# Designing an antibody Fv against a DUF2283 domain-containing protein

The target, a DUF2283 domain-containing protein from Candidatus Collierbacteria: MVYKPLIIQYSNGKELIIKPDTVSGEILYSPENDHELHYARITTGSNGEVSVDTLCGLDVGDFTQGLFFETIEDGINRLLSRCSYCFMD

The starting antibody Fv: VH: EVQLQQSGPVLVKPGASVKISCKASGYTFTKYYLHWVRQSNGKSLEWIGRIKIKSGRTSYKHNFKDKASLTVDKSSSTAYMELHSLTSEDSAVYYCARGILEYWGQGTTLTVSS VL: QAVVTQESALTTSPGETVTLTCRSSTGVAQPGQPMNWVQEKPDHLFTGLIAGISKRFPGVPARFSGSLIGDKAALTITGAQTEDEAIYFCALISIEQHVFGGGTKLTVL

Here is the predicted structure of the unmutated complex.
Amino acid sequence: MVYKPLIIQYSNGKELIIKPDTVSGEILYSPENDHELHYARITTGSNGEVSVDTLCGLDVGDFTQGLFFETIEDGINRLLSRCSYCFMD
Amino acid sequence: EVQLQQSGPVLVKPGASVKISCKASGYTFTKYYLHWVRQSNGKSLEWIGRIKIKSGRTSYKHNFKDKASLTVDKSSSTAYMELHSLTSEDSAVYYCARGILEYWGQGTTLTVSS
Amino acid sequence: QAVVTQESALTTSPGETVTLTCRSSTGVAQPGQPMNWVQEKPDHLFTGLIAGISKRFPGVPARFSGSLIGDKAALTITGAQTEDEAIYFCALISIEQHVFGGGTKLTVL
């Protein structure tokens, strides 16, 4: 039993702990150079693989180059706009 | 202008494998996931899986995990779905669709007949 | 596992307003769980109509609108035309999977 929880650090310094081999709840994420705030989920595999998948179907590439946010306000304070597909706008 | 052009209809015998192509044009191929969906018995739609173009990573509906294999060739802007161990129950029309299902290929009819 | 439910068939007439509905067993459409609408015309011609409850894709006629009515996603055709005779699928868009409804056959007489 070698799986460790994934620790995601939000932009505000707080941490989110994601159990191995699971799919997270909804999380706020902005890929590098995307300039929008998205809803996403994090999938952790049994072999330690991790993926971040936005609801709008965006291919995020290397998720470690993006930012996670605890709140929508935190994203807006970083001058991100809300993705119209993820937020149904 | 966005187009997803699929390969032509296929007739094969049970037990065979086939590879269906989906060539994208009119947009940056790597920007969006590509999904595969099949339509059986004239109406039912089933999501098969998706592929992230940049990394090649895939996700499948559980009942397709051993049935389908998704790949891409970034240089030709073409996605592929290989279907394995075909039975008559796999006869359907197969589609690729972009991102949030806004653009669809024209479909590829697969007939598996003894 | 989510189940997406639609009317099996509806009939309308040219010029009339008709509303198709879509319900998910996992609850109402919300941020993070958008419901999309897709049209199937004869010979397997699929096109997207609506994303995220109410956003029309480019090129979709203005007579198509999406909304939330109670706990259902709704597709409304205001002033139906004969070429709107088609099958309309709704889809629950989710990270884990996409789940399609059974489709609504709209007849325009």
């Amino acid at each position: 039993m070698v799986y460790k929880p994934l620790i995601i650090q939000y932009s505000n310094g707080k941490e989110l702990i994601i159990k191995p081999d699971t799919v997270s709840g909804e999380i706020l994420y902005s890929p590098e150079n995307d300039h929008e705030l998205h809803y996403a989920r994090i999938t952790t595999g049994s072999n330690g693989e991790v993926s971040v998948d936005t609801l709008c179907g965006l291919d995020v590439g290397d998720f470690t180059q993006g930012l996670f946010f605890e709140t929508i306000e935190d994203g807006i304070n970083r001058l991100l706009s809300r993705c119209s597909y993820c937020f149904m706008d | 202008e966005v187009q997803l052009q699929q390969s032509g209809p296929v007739l094969v015998k049970p037990g065979a494998s086939v590879k269906i192509s989906c060539k994208a044009s009119g947009y940056t191929f790597t920007k969006y996931y590509l999904h595969w969906v099949r339509q059986s018995n004239g109406k039912s739609l089933e999501w098969i899986g998706r592929i992230k173009i940049k990394s090649g990573r895939t996700s499948y509906k559980h009942n397709f995990k051993d049935k389908a294999s998704l790949t891409v060739d970034k240089s030709s802007s073409t996605a592929y779905m290989e279907l394995h161990s075909l039975t008559s129950e796999d006869s359907a029309v197969y589609y690729c669709a972009r991102g949030i299902l806004e653009y669809w290929g024209q479909g590829t009819t697969l007939t598996v007949s003894s | 596992q989510a189940v997406v439910t639609q009317e099996s068939a509806l009939t309308t007439s040219p010029g009339e307003t008709v509303t198709l509905t879509c319900r998910s067993s996992t609850g109402v459409a919300q941020p993070g769980q958008p419901m999309n609408w897709v049209q199937e015309k004869p010979d397997h011609l699929f096109t997207g109509l609506i994303a995220g409850i109410s956003k029309r894709f480019p090129g979709v006629p203005a007579r198509f609108s999406g909304s939330l009515i109670g706990d259902k996603a709704a597709l409304t055709i205001t002033g139906a035309q004969t070429e709107d005779e088609a099958i309309y699928f709704c889809a629950l868009i989710s990270i884990e999977q996409h789940v399609f409804g059974g489709g609504t056959k709209l007849t325009v007489l």

The site spans target strands bearing Y39, R41, E49 and D53, a loop from L55 to G61, and a helical patch at Y85 with M88 nearby. Binder residues are marked VH or VL and numbered sequentially along each chain. All structures and outcomes here are computer predictions, with nothing measured. Each design is compared with the baseline, the best design so far.

## The target's D59 loop and helical patch

VH K54 hydrogen-bonds with target D59, and VL P31 rests against target Y39 and M88. Does VH K54H/VL P31Y leave binding unchanged? No, predicted binding goes down, and no reliable pose emerges. Histidine may lack lysine's reach, or tyrosine may crowd the proline's space, but the pairing hides which matters.

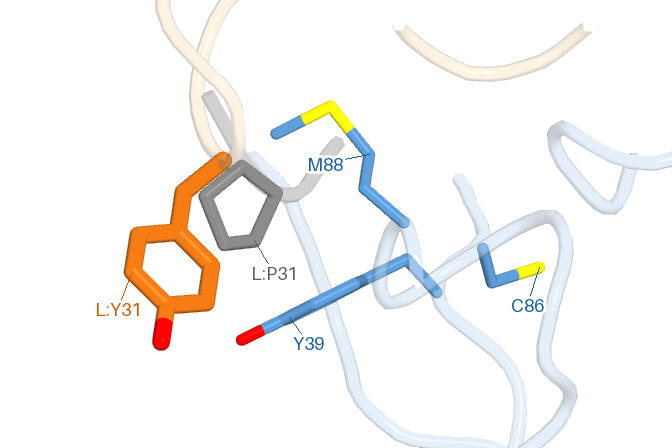
VL P31Y near target Y39, C86 and M88, overlaid on the earlier pose, with the old side chain gray, the new one orange and target residues blue. Throughout, dashed lines are the polar contacts of just the one model drawn; the text follows the consensus of the predictions, so the two can differ.

VL G32 grazes target E26 and L55, while VL G52 grazes target M88. What is the verdict on VL G32F/G52E: tighter, looser or the same? Looser, by prediction, with no dependable placement of the binder. Losing two glycines adds bulk and restricts the backbone, and either swap could be responsible.

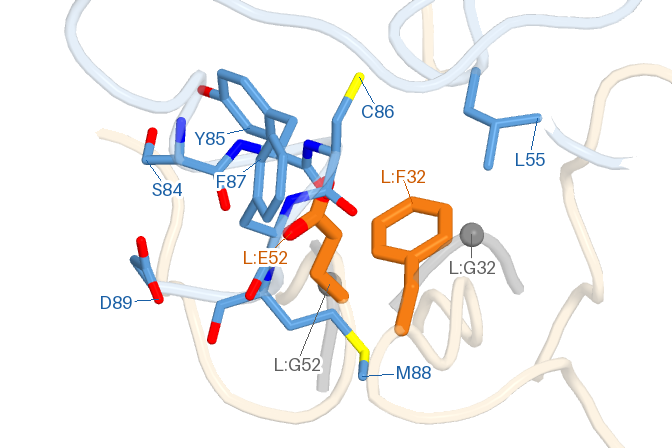
VL G32F/G52E overlaid on the earlier pose, near target L55 and S84 through D89.

VH Y32 lightly brushes target G57 and D59, and VH I100 lies against target C56 and Y85. How does VH Y32E/I100S alter recognition? Modelled recognition worsens, and the pose becomes uncertain. Glutamate may be repelled by target D59, while serine gives up a hydrophobic contact. The starting design remains the baseline.

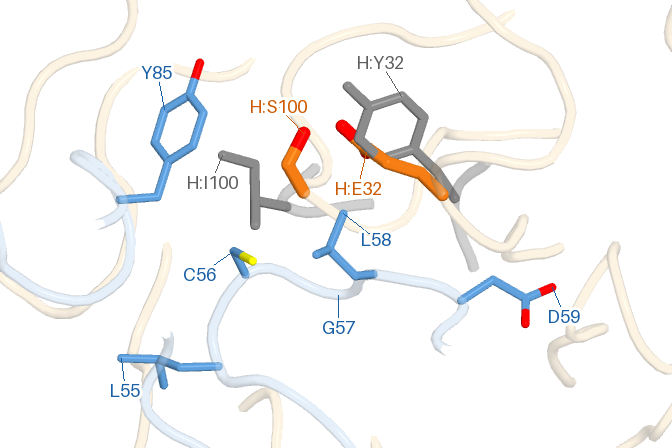
VH Y32E/I100S near target L55 through D59 and Y85.

## VL CDR3 and the target's strands

VL I95 sits against target R41, D53 and L55. Would passing over VL I95N mean missing a better binder? No, it is predicted to bind about the same. Asparagine hydrogen-bonds to target D53, while VL A51 loses contact with target Y85. The polar bond may roughly repay the lost packing, and the baseline stays.

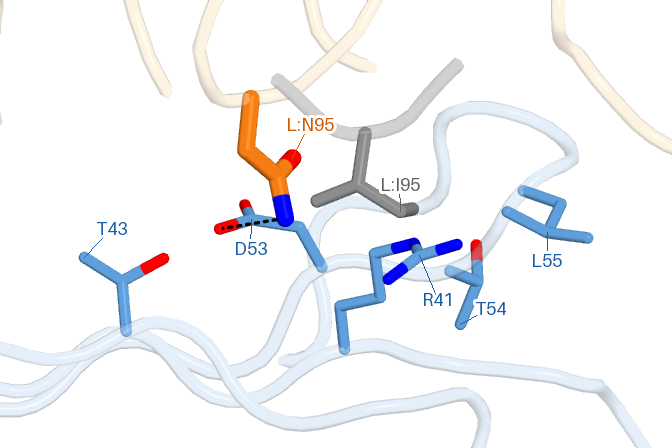
VL I95N near target R41, T43, D53 and L55.

Its neighbour VL E96 touches target V23. Is binding tighter or looser after VL E96M? Neither, really, in the prediction. Methionine finds no lasting contact, and VL A51 again leaves target Y85. These contacts seem to contribute little, and the swap is not kept.

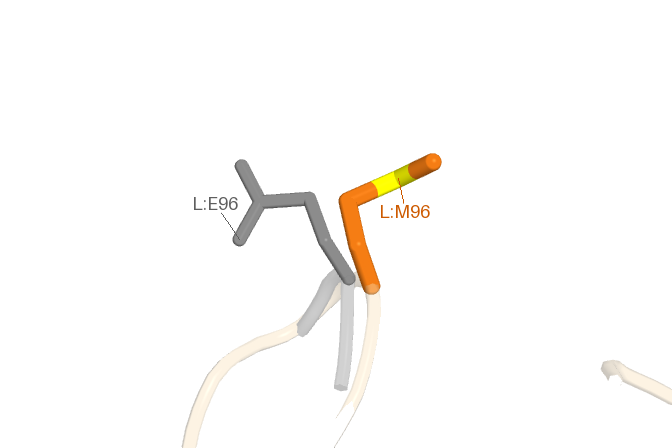
VL E96M, with the old binder overlaid on the new pose and no target residue close enough to draw.

## The CDR1 loops and their surroundings

VL P31 contacts target Y39 and M88, whereas VL P58 has no regular partner. Does VL P31R/P58A make the association less stable? No, it is computed to become more stable, and both swaps enter the baseline.

The arginine only skims target E26, and the alanine makes no steady contact. VH K52 gains a hydrogen bond to target S51, while VH Y33 stops packing against target D59. A positive charge may suit this acidic neighbourhood, or removing prolines may let the loops settle differently, but neither swap can take the credit alone.

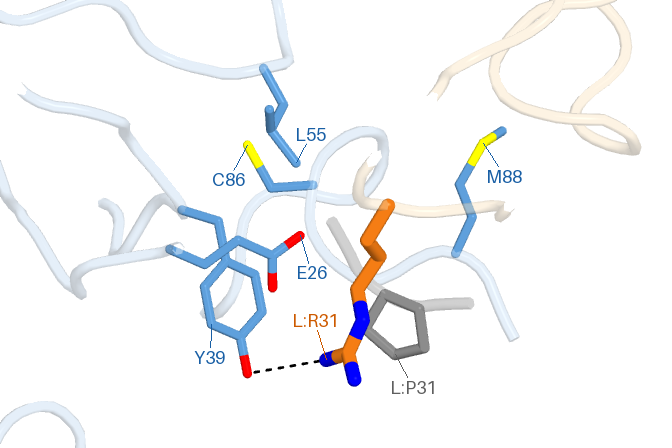
VL P31R near target E26, Y39, L55, C86 and M88.

In this baseline VH Y32 leans on target L58, and VL I95 on target R41 and D53. Does VH Y32K/VL I95L leave binding unchanged? Yes, essentially, as modelled. Lysine keeps the contact with target L58 and hydrogen-bonds to the backbone of target C56, while leucine keeps isoleucine's partners. Both appear to be adequate substitutes, but neither is carried forward.

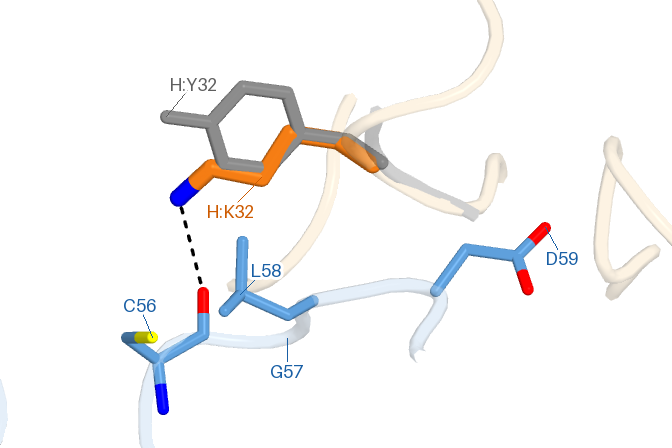
VH Y32K near target C56, G57, L58 and D59.

VH T30 just reaches target D59. VH K54 bonds to that aspartate through both backbone and side chain, and also touches target G61. Is VH T30V/K54L tighter, looser or the same? Predicted binding is looser, and no trustworthy pose is found. Leucine cannot donate a side-chain hydrogen bond. Both designs that replace VH K54 do worse, which suggests that lysine matters here, though each includes a second swap.

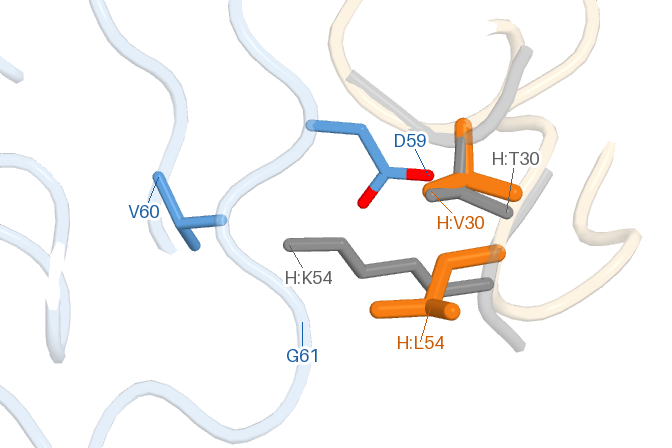
VH T30V/K54L near target D59, V60 and G61.

VL G32 now has glancing contact with target E26 and R41, and VL E96 still touches target V23. How does VL G32F/E96R alter recognition? Computed recognition is about unchanged, so the baseline holds.

Yet phenylalanine packs against target E26, A40, R41 and L55, and VL R31 gains a salt bridge to target E26. VL R96 keeps the contact with target V23. The ring evidently can fit here, but the contacts do not explain why no gain follows.

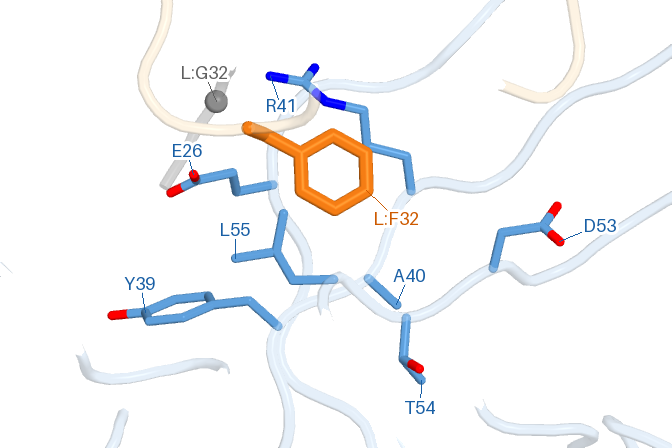
VL G32F near target E26, Y39, A40, R41, D53 and L55.

VH R57 is only just in touch with target E49, as VL G32 is with target E26 and R41. Would passing over VH R57K/VL G32F mean missing a better binder? Yes, it is predicted to bind better, and it becomes the baseline.

Lysine forms a salt bridge with target E49, and phenylalanine nestles against target E26, Y39, A40, R41 and L55. VL R31 pairs with target E26, while VH Y33 gains a hydrogen bond to target D53 and contact with D59. The ring plausibly fills space that glycine leaves empty, though its mixed results show that accompanying swaps matter.

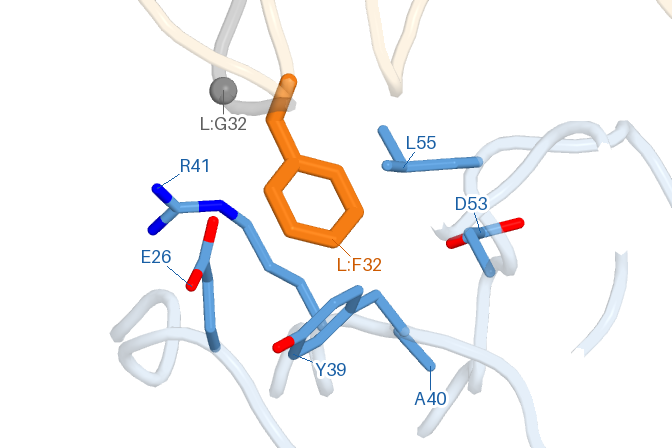
VL G32F near target E26, Y39, A40, R41, D53 and L55.

VH Y33 hydrogen-bonds to target D53 and the backbones of G57 and L58, and it lies against target L58 and D59. Tighter or looser after VH Y33K? Tighter, according to the prediction, and the swap joins the baseline.

Lysine makes a salt bridge with target D53, keeps the backbone bond to G57 and packs along G57, L58 and D59. The bond to target L58 goes, as does the contact of VL F32 with target Y39. The likely advantage is a charged partner for the aspartate, on a chain long enough to preserve the packing.

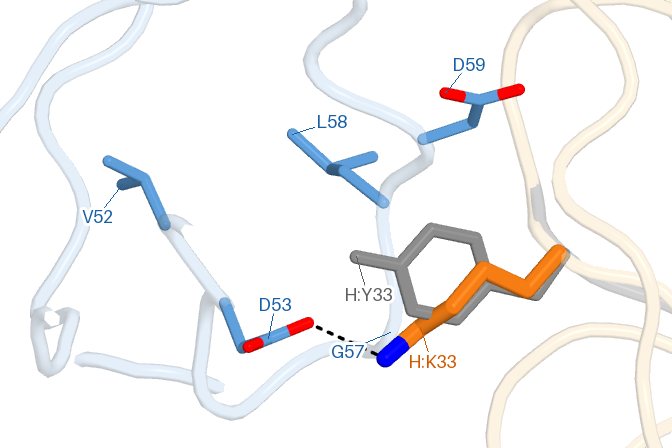
VH Y33K near target V52, D53, G57, L58 and D59.

## VL CDR2 and the edges of the site

VL I53 has no persistent target contact in this baseline. Does VL I53P make the association less stable? No, modelled stability rises, and we carry the proline forward.

It packs against target M88, VL F32 regains target Y39, and the salt bridge from VH K57 to target E49, which had lapsed, returns. VH K33 loses its packing on target G57. Proline restricts the backbone and may hold this loop in a shape that fits.

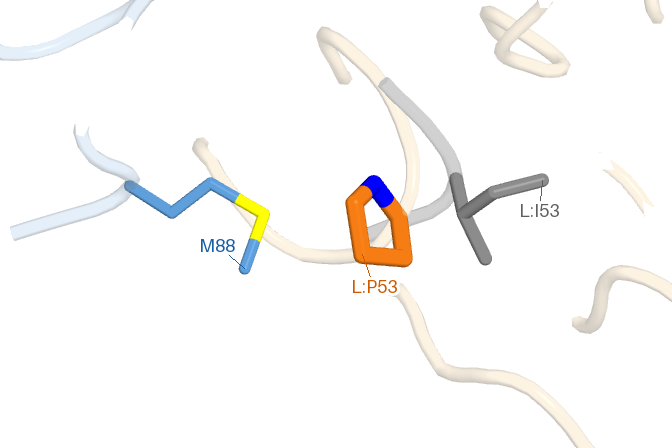
VL I53P beside target M88.

VL P34 also lacks a steady partner on the target. Does VL P34F leave binding unchanged? No, predicted binding goes down. The ring merely brushes target L55, although VH K52 picks up contact with target D59. The contacts do not account for the decline; perhaps proline supports the loop that presents VL R31 and F32.

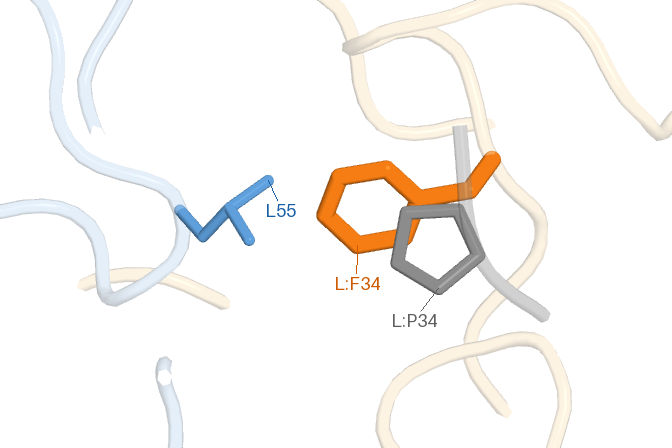
VL P34F beside target L55.

VL K55 lies against target S84 and Y85. What is the verdict on VL K55I? Looser, as computed. Isoleucine keeps target Y85, loses S84 and reaches M88 and D89. It may be a poor trade to lose a flexible, positive side chain and put a hydrophobic one beside an aspartate.

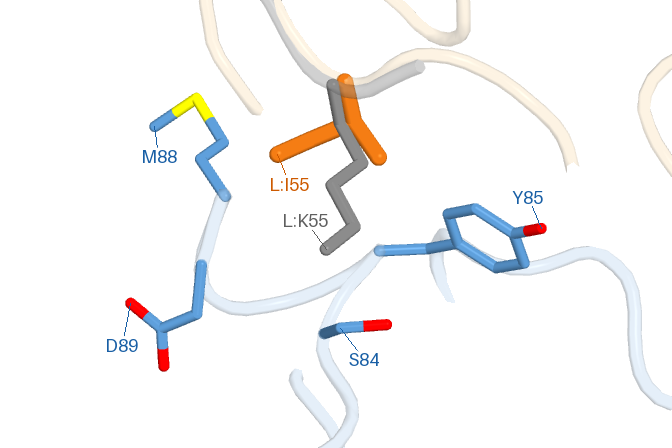
VL K55I near target S84, Y85, M88 and D89.

VH L101, in CDR3, makes no sustained contact with the target. How does VH L101N alter recognition? Predicted recognition is about the same. Asparagine finds no partner either, so the interface probably asks little of this position. Leucine stays.

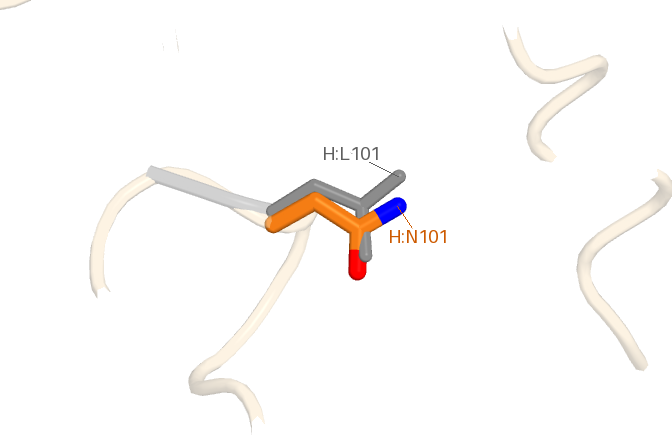
VH L101N, with no target residue close enough to draw.

VL P53 rests on target M88. Would passing over VL P53T mean missing a better binder? No, expected binding declines. Threonine does not hold target M88, and the bridge between VH K57 and target E49 disappears. Proline thus outperforms both threonine and isoleucine, two branched side chains, which supports a role for its ring or backbone shape.

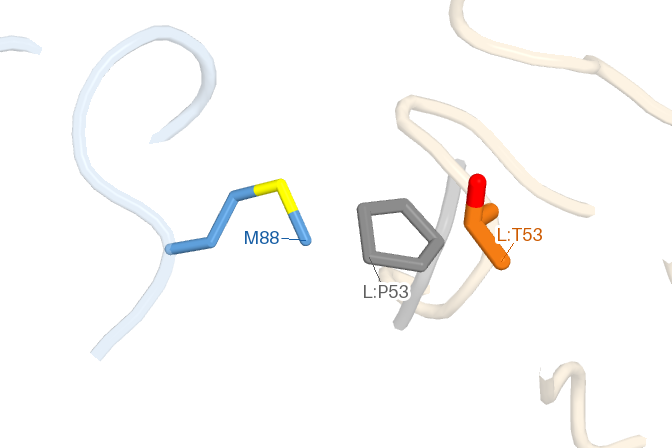
VL P53T beside target M88.

## VH CDR2 and target E49

VH K57 forms a salt bridge with target E49. Tighter or looser after VH K57R? Neither, in the model, and lysine stays. Arginine makes the same bridge, so either positive residue seems to serve. This hints that VL G32F contributed more to the earlier paired gain, although the background has since changed.

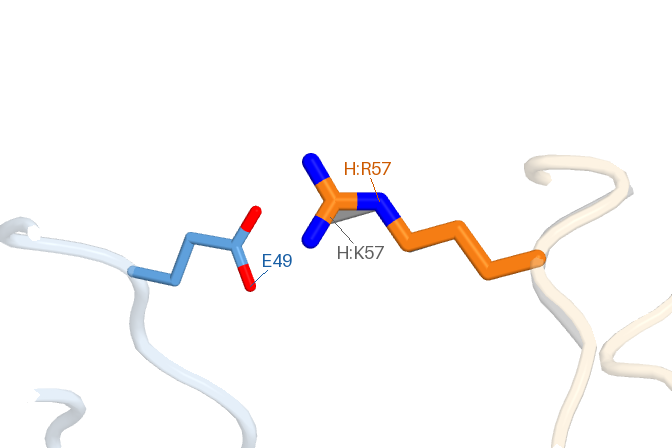
VH K57R beside target E49.

## What the target wants

The best design carries VH Y33K/R57K and VL P31R/G32F/I53P/P58A. It is predicted to bind far better than the start, with moderate confidence in the modelled interface.

Its sequence: VH: EVQLQQSGPVLVKPGASVKISCKASGYTFTKYKLHWVRQSNGKSLEWIGRIKIKSGKTSYKHNFKDKASLTVDKSSSTAYMELHSLTSEDSAVYYCARGILEYWGQGTTLTVSS VL: QAVVTQESALTTSPGETVTLTCRSSTGVAQRFQPMNWVQEKPDHLFTGLIAGPSKRFAGVPARFSGSLIGDKAALTITGAQTEDEAIYFCALISIEQHVFGGGTKLTVL

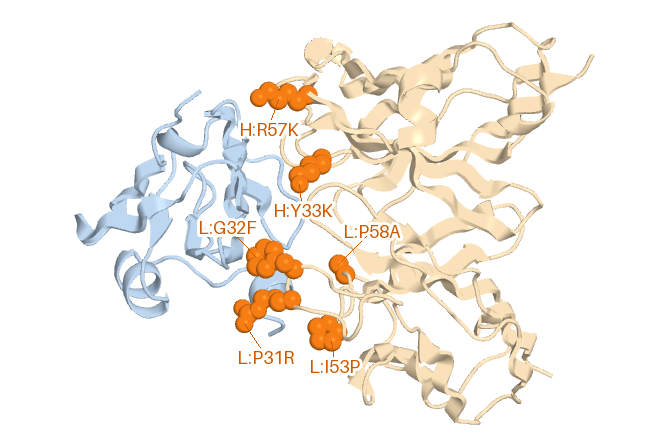
The whole final complex, with the target pale blue, the binder pale orange and side chains that differ from the start as orange spheres.

The predictions favor positive side chains facing the target's acids: VH K33 and K52 at D53, lysine or arginine at VH 57 for E49, and VL R31 at E26. Of these, VH K33 has the clearest support, since its gain comes from a single swap. They also favor preserving the hold on the target's D59 loop, through backbone hydrogen bonds from VH K31, K33, I53 and K54, along with the side chain of VH K54.

For packing, the modelled interface uses an aromatic ring at VL 32 against target Y39, R41 and L55, and proline at VL 53 against target M88. VL K55 and F57 cover target Y85, and VH I100 meets target C56. VL 95, VL 96 and VH 101 tolerate the alternatives tried.

The predictions argue against VL P34F, K55I and P53T. They cast less certain doubt on replacing VH K54 or I100, on tyrosine at VL 31, and on glutamate at VH 32 or VL 52, all tried only in pairs. Extra contacts alone do not ensure better predicted binding; charge and loop shape appear to matter too.